Side-chain swaps in a minibinder against a PEBP-like protein

The target is a PEBP-like protein from Clonostachys.

Target sequence: MSQTPPGYKYSTDQALTVTVANAAVAPGSYVPIQTLSEPVASPGLDFSNISSTSAHVVVMLDLDPPLADEDRKYAPLLHWLTAIPSGVSSLAANDTTTEAIAPYVPPQPPAGSAPHRYVTLLLKDTRDKFSAPAGFEGPYEDLFARVNFDLDGFIKAGGFEIEAAHWFTTKPAE

Starting binder sequence: MEGLSKEEKIELLKKANRAASRFFRRALREARRSGASPEDILTLKIALAENFIVFLRAYELIANEQ

In silico complex, binder last:
Amino acid sequence: MSQTPPGYKYSTDQALTVTVANAAVAPGSYVPIQTLSEPVASPGLDFSNISSTSAHVVVMLDLDPPLADEDRKYAPLLHWLTAIPSGVSSLAANDTTTEAIAPYVPPQPPAGSAPHRYVTLLLKDTRDKFSAPAGFEGPYEDLFARVNFDLDGFIKAGGFEIEAAHWFTTKPAE
Amino acid sequence: MEGLSKEEKIELLKKANRAASRFFRRALREARRSGASPEDILTLKIALAENFIVFLRAYELIANEQ
């Protein structure tokens, strides 16, 4: 069973476990925005089921900004980008011990929007240590480094491989 | 103040966003160097995320102008 949204360019059968507010988020589920608005700096991740010794890169994207089917002109929006060292197969929620390359920004789809799809990809990094590919240096505190994020170029330039994924949807309150 | 084009508004937003980005990078670096608690680091990360959303909403409003 694919762990990415139906019709999405990238696919994998390997699940990534994503935890928000101390609860695992069921793959492909709708999550109420209130659950995602709690003061959580970043999700927890578990991918011990993969048994990988490789380093990894995690990329979280909103596939539907600003207004889903009506208008995706900002898609994809980069919500989180972080590197995970070799031999590590999980990341605690709200990890403060590492510095993300693009700090986590919680889902906040705009009022009036249909649900947005949020995809988290676990990318295998065949190098020993993450180095930002040319053109992907950030800074990712800057909104304009994240709007229309070139995922295809990022994966190609870094030589990354998709190893696992997770996705969910959420929508604005009312 | 009146009569700024959509493009001029976006340029002003980009300048403001770059300044805010520098502020938060500096604040996080300084906090880590000064031995700030995990709670203080988390608080700064939450503030950064909130500020990012403010800029995103402003960009959406400008881009959707008639």

All the structures and binding effects that follow are predicted by computation, and none has been measured.

Trial 1. We begin with two swaps in the binder's second helix, Ile53→Leu and Glu60→Pro. Ile53 rests on target Val105 and Gln108, and Glu60 on target Pro66, Tyr74 and Pro110. The variant is predicted to bind far more weakly than the start. Leu53 keeps its partners and adds target Pro106, but Pro60 retains only Tyr74. Proline lacks a backbone hydrogen-bond donor and probably distorts the helix.

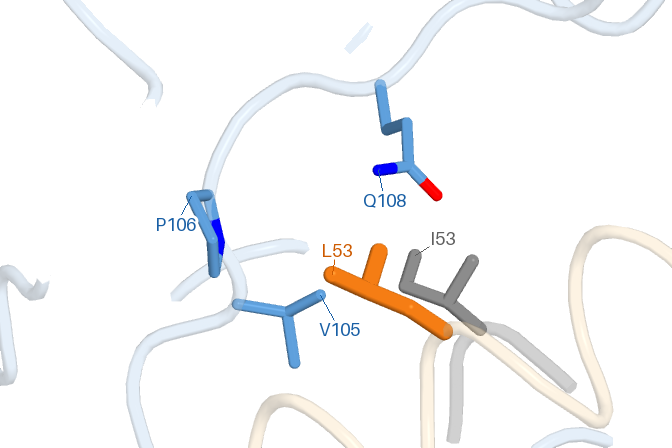
Ile53→Leu beside target Val105, Pro106 and Gln108, with the old side chain gray, the new one orange and target residues blue. The close-ups each come from a single predicted structure, whose polar contacts are dashed; a bond that most other predictions lack is treated as absent in the text.

Trial 2. In the first helix we try Asn17→Ala and Leu28→Ile. Asn17 hydrogen-bonds to target Asp142, while Leu28 has no lasting target contact. Predicted binding is much weaker. Neither new residue engages the target, so the missing hydrogen bond is a plausible cause.

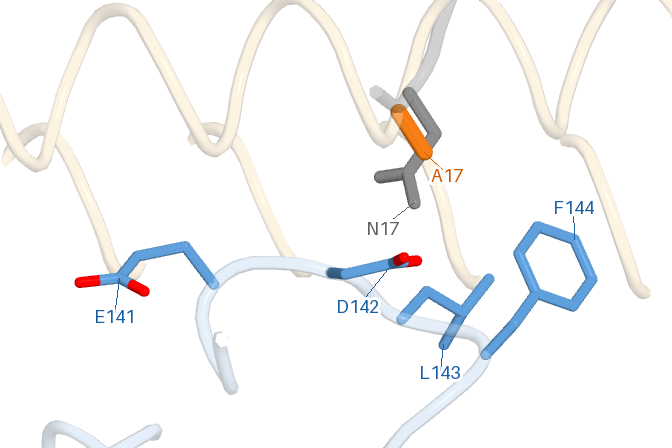
Asn17→Ala near target Asp142, Leu143 and Phe144.

Trial 3. Next come Ala49→Val and Phe52→Tyr. Both original residues touch target Val105, and Phe52 also meets target Leu143 and Arg146. The calculation strongly disfavors the pair, finding no reliable placement for the binder. A branched side chain or an added hydroxyl may not fit this largely nonpolar patch.

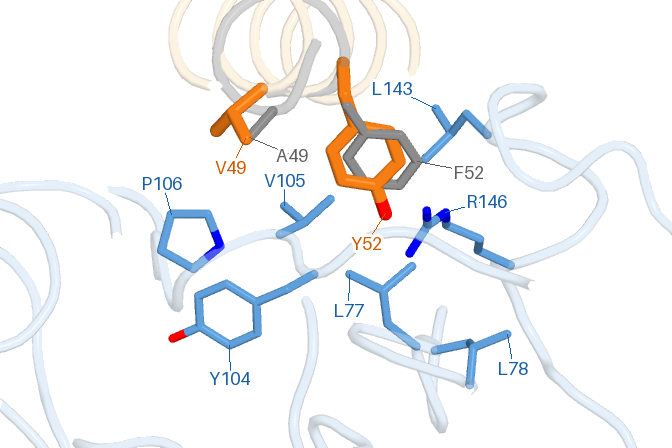
Phe52→Tyr and Ala49→Val with target Leu77, Val105, Leu143 and Arg146.

Trial 4. The swaps are Lys14→Ile and Arg57→Ile. Lys14 lies against target Phe144; Arg57 touches target Pro110 and hydrogen-bonds to the backbone of target Gln108. This design is predicted to bind much more weakly. Ile14 still meets Phe144, but Ile57 loses both partners, probably because it is shorter and has no side-chain donor. Either swap could contribute.

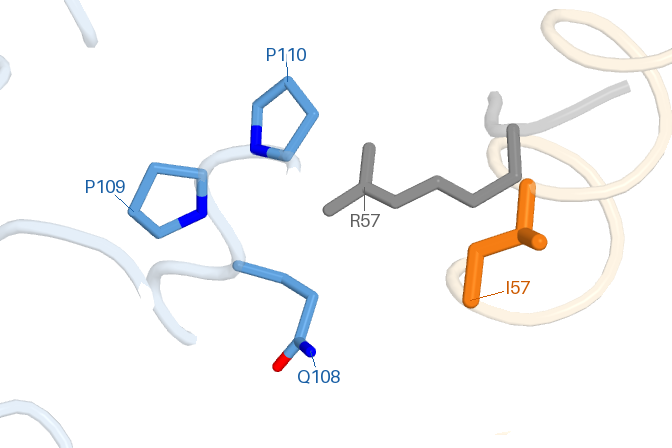
Arg57→Ile beside target Gln108, Pro109 and Pro110.

Trial 5. Now consider Leu48→Pro and Leu56→Arg. Leu48 contacts target Pro103 and Glu141, and Leu56 contacts target Leu143. Predicted binding is far weaker, and the binder's position becomes uncertain. Proline may break the second helix, while arginine brings charge to a hydrophobic contact.

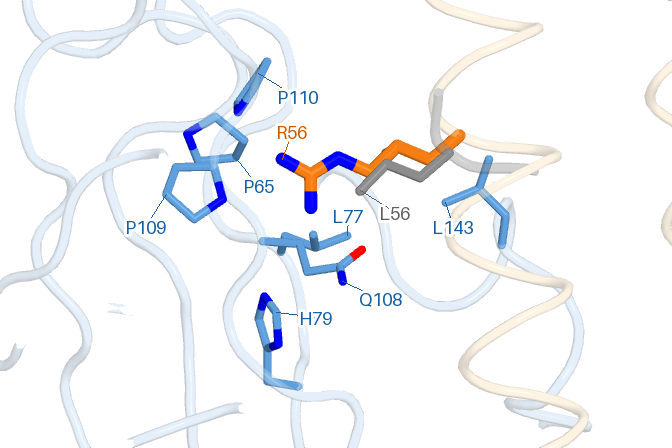
Leu56→Arg among target Leu77, His79, Pro110 and Leu143.

Trial 6. Here Leu42→His accompanies Ala49→Val. Leu42 sits against target Ala41 and Asn94, and Ala49 against target Val105. The combination is heavily disfavored by the calculation, leaving the start as the running best. No dependable bound arrangement emerges. Sharing that result with trial 3 casts suspicion on Val49, though neither trial isolates it.

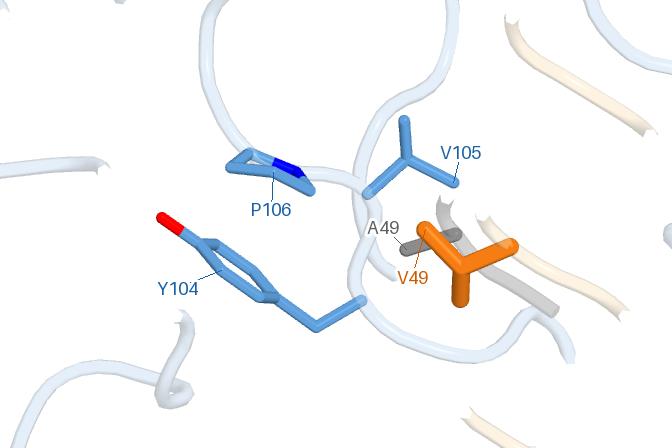
Ala49→Val next to target Tyr104, Val105 and Pro106.

Trial 7. We turn to Ser21→Val and Phe55→Leu. Ser21, in the first helix, hydrogen-bonds to the target backbone at Glu141 and Asp142; Phe55, in the second, only grazes target Leu143. The variant is predicted to bind more tightly and becomes the running best. Val21 gives up the hydrogen bonding but nestles against target Pro139, Glu141 and Asp142, while Leu55 stays marginal. Broader nonpolar contact may outweigh the polar bonds lost.

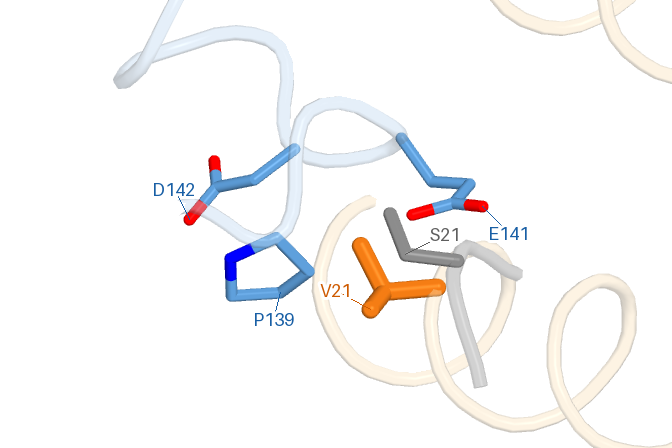
Ser21→Val against target Pro139, Glu141 and Asp142.

Trial 8. On that design we try Ile46→Gln and Ala63→Glu, both in the second helix. Ile46 touches target Pro39, and Ala63 scarcely reaches target Tyr74. Predicted binding is stronger, and both swaps carry forward. Gln46 contacts target Pro39 and Val40, and Glu63 hydrogen-bonds to Tyr74. The extra reach of either polar side chain could explain the gain.

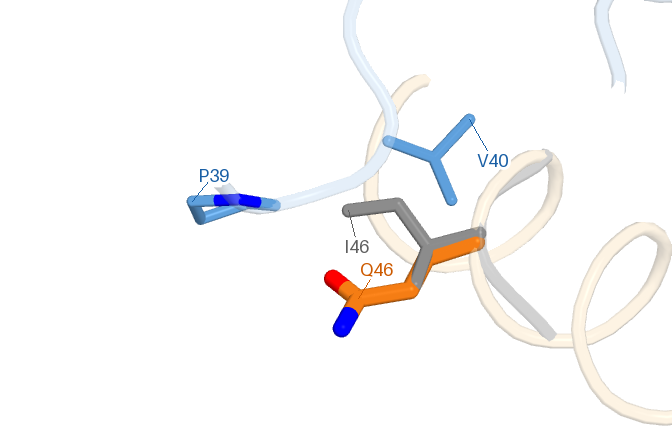
Ile46→Gln beside target Pro39 and Val40.

Trial 9. The next pair is Lys45→Gln and Glu60→His. Lys45 brushes target Asp95, Thr96 and Thr98, while Glu60 lies against target Pro66 and Tyr74. The calculation favors this variant, making it the running best. Gln45 remains peripheral, and His60 adds target Leu67; its ring may suit these nonpolar and aromatic neighbors better than a carboxylate. Elsewhere, binder Leu13, Ile41 and Leu42 gain contacts, although binder Arg57 loses its hydrogen bond to the target backbone.

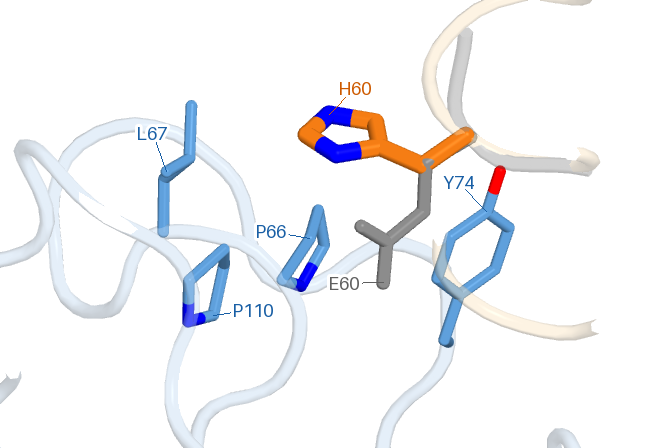
Glu60→His among target Pro66, Leu67, Tyr74 and Pro110.

Trial 10. We now make Gln46→Phe and Ala49→Leu, whose original residues touch target Pro39 and Val105, respectively. The result is predicted to bind far more weakly than the running best. Phe46 shifts to target Val40, and Leu49 reaches target Val40, Val105 and Pro106, but contacts disappear along both helices. As with valine, extra bulk at 49 may keep the binder from seating properly.

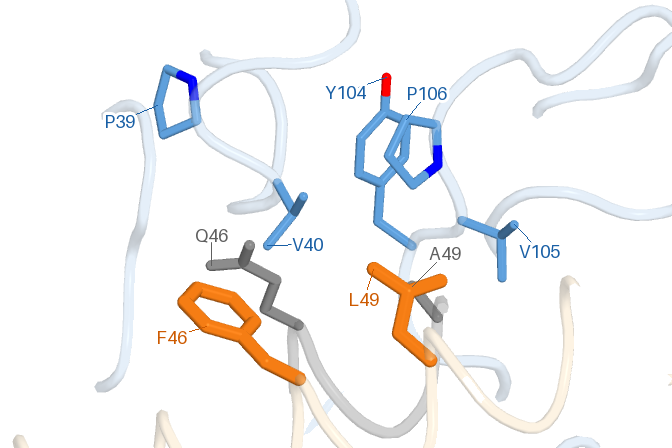
Ala49→Leu and Gln46→Phe with target Pro39, Val40, Val105 and Pro106.

Trial 11. This trial combines Lys14→Thr and Leu55→Ala. Lys14 leans on target Phe144, and Leu55 skims target Leu143. Predicted binding is much weaker. Both replacements hardly reach the target, binder Leu13 leaves Phe144, and binder Asn17 loses its hydrogen bond to target Asp142. Shorter side chains may loosen this region, despite new polar contacts such as a salt bridge from binder Arg18 to Asp142.

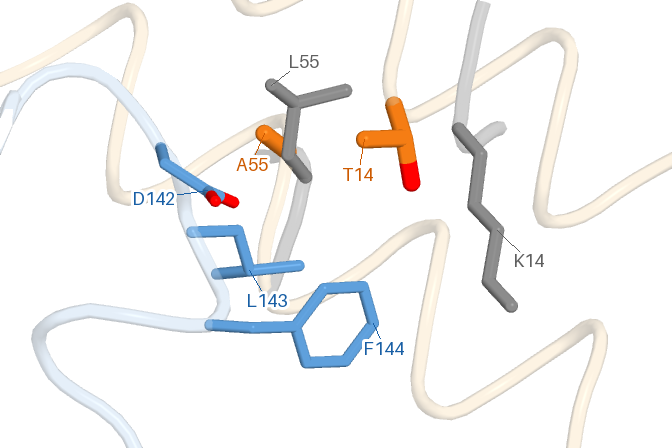
Lys14→Thr and Leu55→Ala near target Asp142, Leu143 and Phe144.

Trial 12. Next are Lys14→Leu and Tyr59→Met. Both original residues meet target Phe144, and Tyr59 also meets target Tyr74. The calculation strongly disfavors the change. Those contacts survive and Met59 adds target Leu143, yet binder Glu63 loses Tyr74 and binder Leu13 loses Phe144. The Tyr59 ring may help organize this aromatic patch, though replacing Lys14 could matter as much.

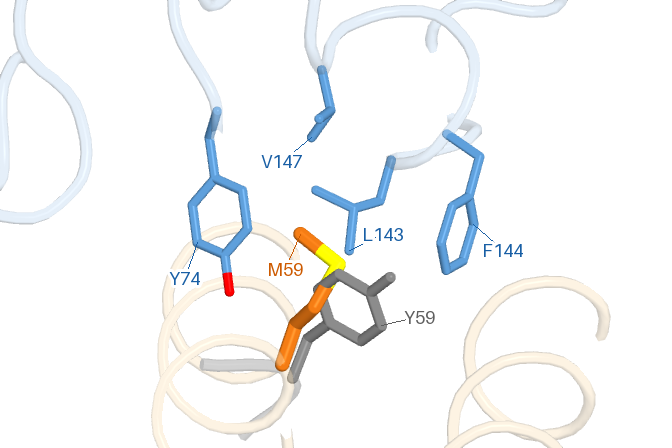
Tyr59→Met among target Tyr74, Leu143, Phe144 and Val147.

Trial 13. We try Arg32→Lys with Pro38→Ile. Arg32, in the first helix, rests on target Glu99; Pro38, early in the second, lightly touches target Thr96. The design is predicted to bind far more weakly. Lys32 forms a salt bridge with Glu99 and Ile38 stays peripheral, while binder Ile41 and Leu48 lose target Thr96 and Pro103, respectively. The contacts do not readily explain so large a drop.

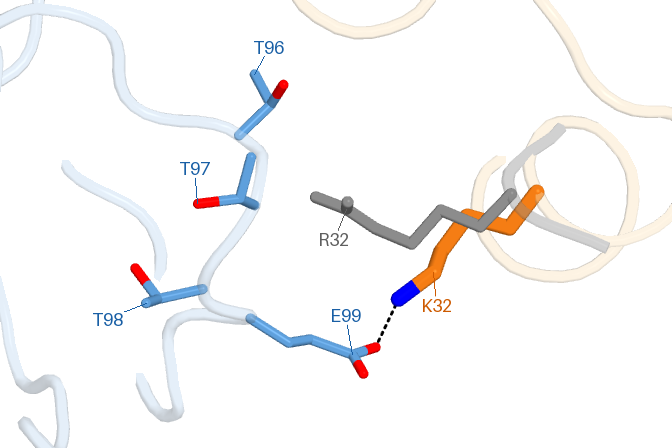
Arg32→Lys alongside target Thr96 through Glu99.

Trial 14. Here the swaps are Leu48→Trp and Glu63→Leu. Leu48 touches target Pro103 and Glu141; Glu63 has a salt bridge to target Lys73 and a hydrogen bond to target Tyr74. Predicted binding is weaker. Trp48 adds target Val105 and Arg146 and a hydrogen bond to the Glu141 backbone, while Leu63 merely rests on Tyr74. The lost polar bonds may outweigh those additions, or tryptophan may be too bulky.

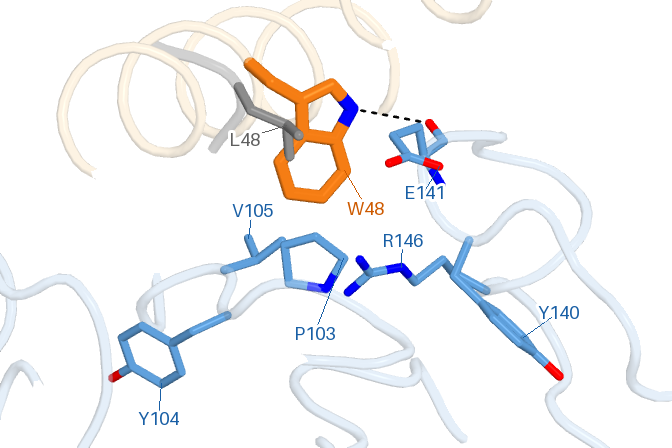
Leu48→Trp among target Pro103, Val105, Glu141 and Arg146.

Trial 15. Consider Asn17→Val and Leu56→Gly. Asn17 hydrogen-bonds to target Asp142 and the backbone of target Leu143, while Leu56 contacts target Tyr74 and Leu143. The pair is disfavored by the calculation. Val17 lies along target Asp142 to Phe144 without those bonds, and Gly56 hardly reaches Leu143. Lost hydrogen bonding, a hydrophobic gap and a more flexible helix are all plausible costs.

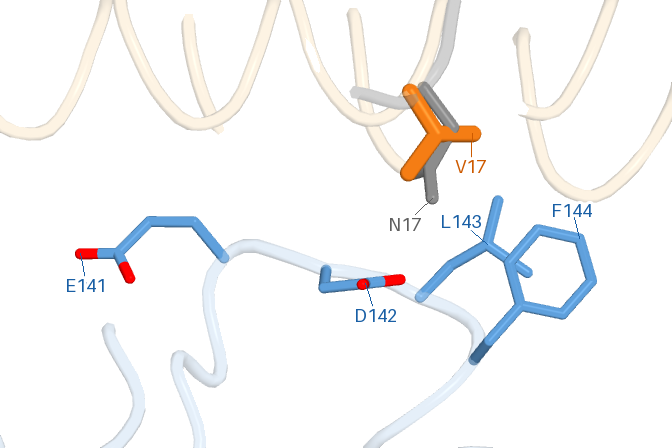
Asn17→Val beside target Asp142, Leu143 and Phe144.

Trial 16. We pair Val21→Tyr with Arg32→Lys. Val21 sits against target Pro139, Glu141 and Asp142, and Arg32 against target Glu99. This variant is predicted to bind more weakly. Both replacements keep those partners and Lys32 adds a salt bridge to Glu99, but binder Arg25 loses its salt bridge to Glu141. The large tyrosine, one helical turn away, may displace it.

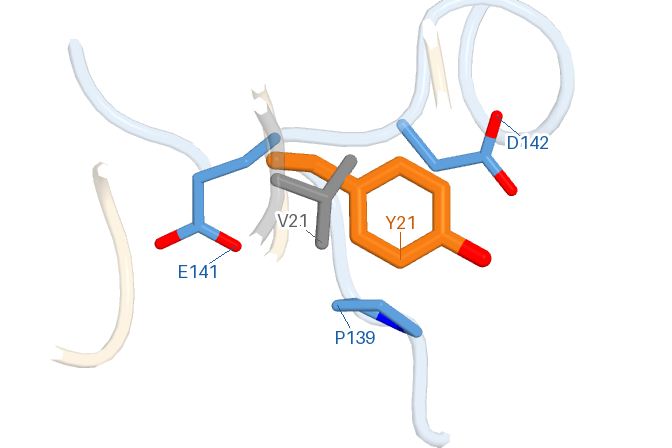
Val21→Tyr against target Pro139, Glu141 and Asp142.

The best design overall comes from trial 9 and is predicted to bind far more tightly than the start. It carries Ser21→Val, Lys45→Gln, Ile46→Gln, Phe55→Leu, Glu60→His and Ala63→Glu.

Final binder sequence: MEGLSKEEKIELLKKANRAAVRFFRRALREARRSGASPEDILTLQQALAENFIVLLRAYHLIENEQ

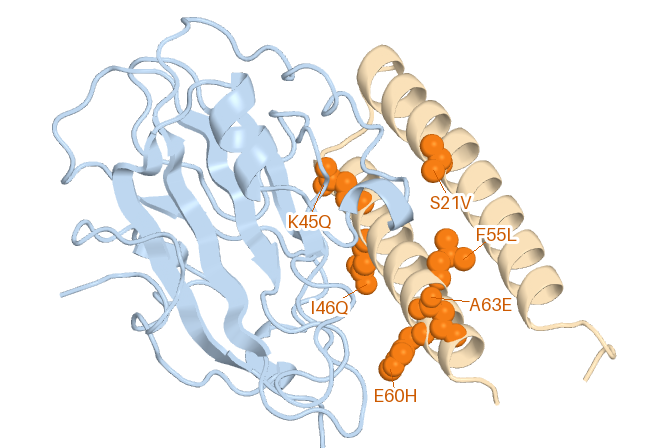
The final complex, with the target pale blue, the binder pale orange and side chains that differ from the start as orange spheres.

So what does this target want? Every swap comes paired, so individual preferences are inferences. The predictions favor a hydrophobic center on the binder's second helix, where Leu48, a small Ala49, Phe52, Ile53 and Leu56 cover target Pro103, Val105 and Leu143. Farther along, they favor the rings of binder Tyr59 and His60 around target Tyr74, with an acidic residue at 63 reaching target Lys73 and Tyr74. Glutamine appears to suit binder positions 45 and 46.

On the first helix, the predictions favor a long Lys14 against target Phe144, a hydrogen-bonding Asn17 at target Asp142, a compact nonpolar Val21 near target Pro139, and arginines at 25 and 32 facing target Glu141 and Glu99. They disfavor designs with proline at binder position 48 or 60, extra bulk at 49, a large ring at 21 or 48, or arginine or glycine at 56. New contacts at one position often fail to strengthen predicted binding when established ones are lost elsewhere.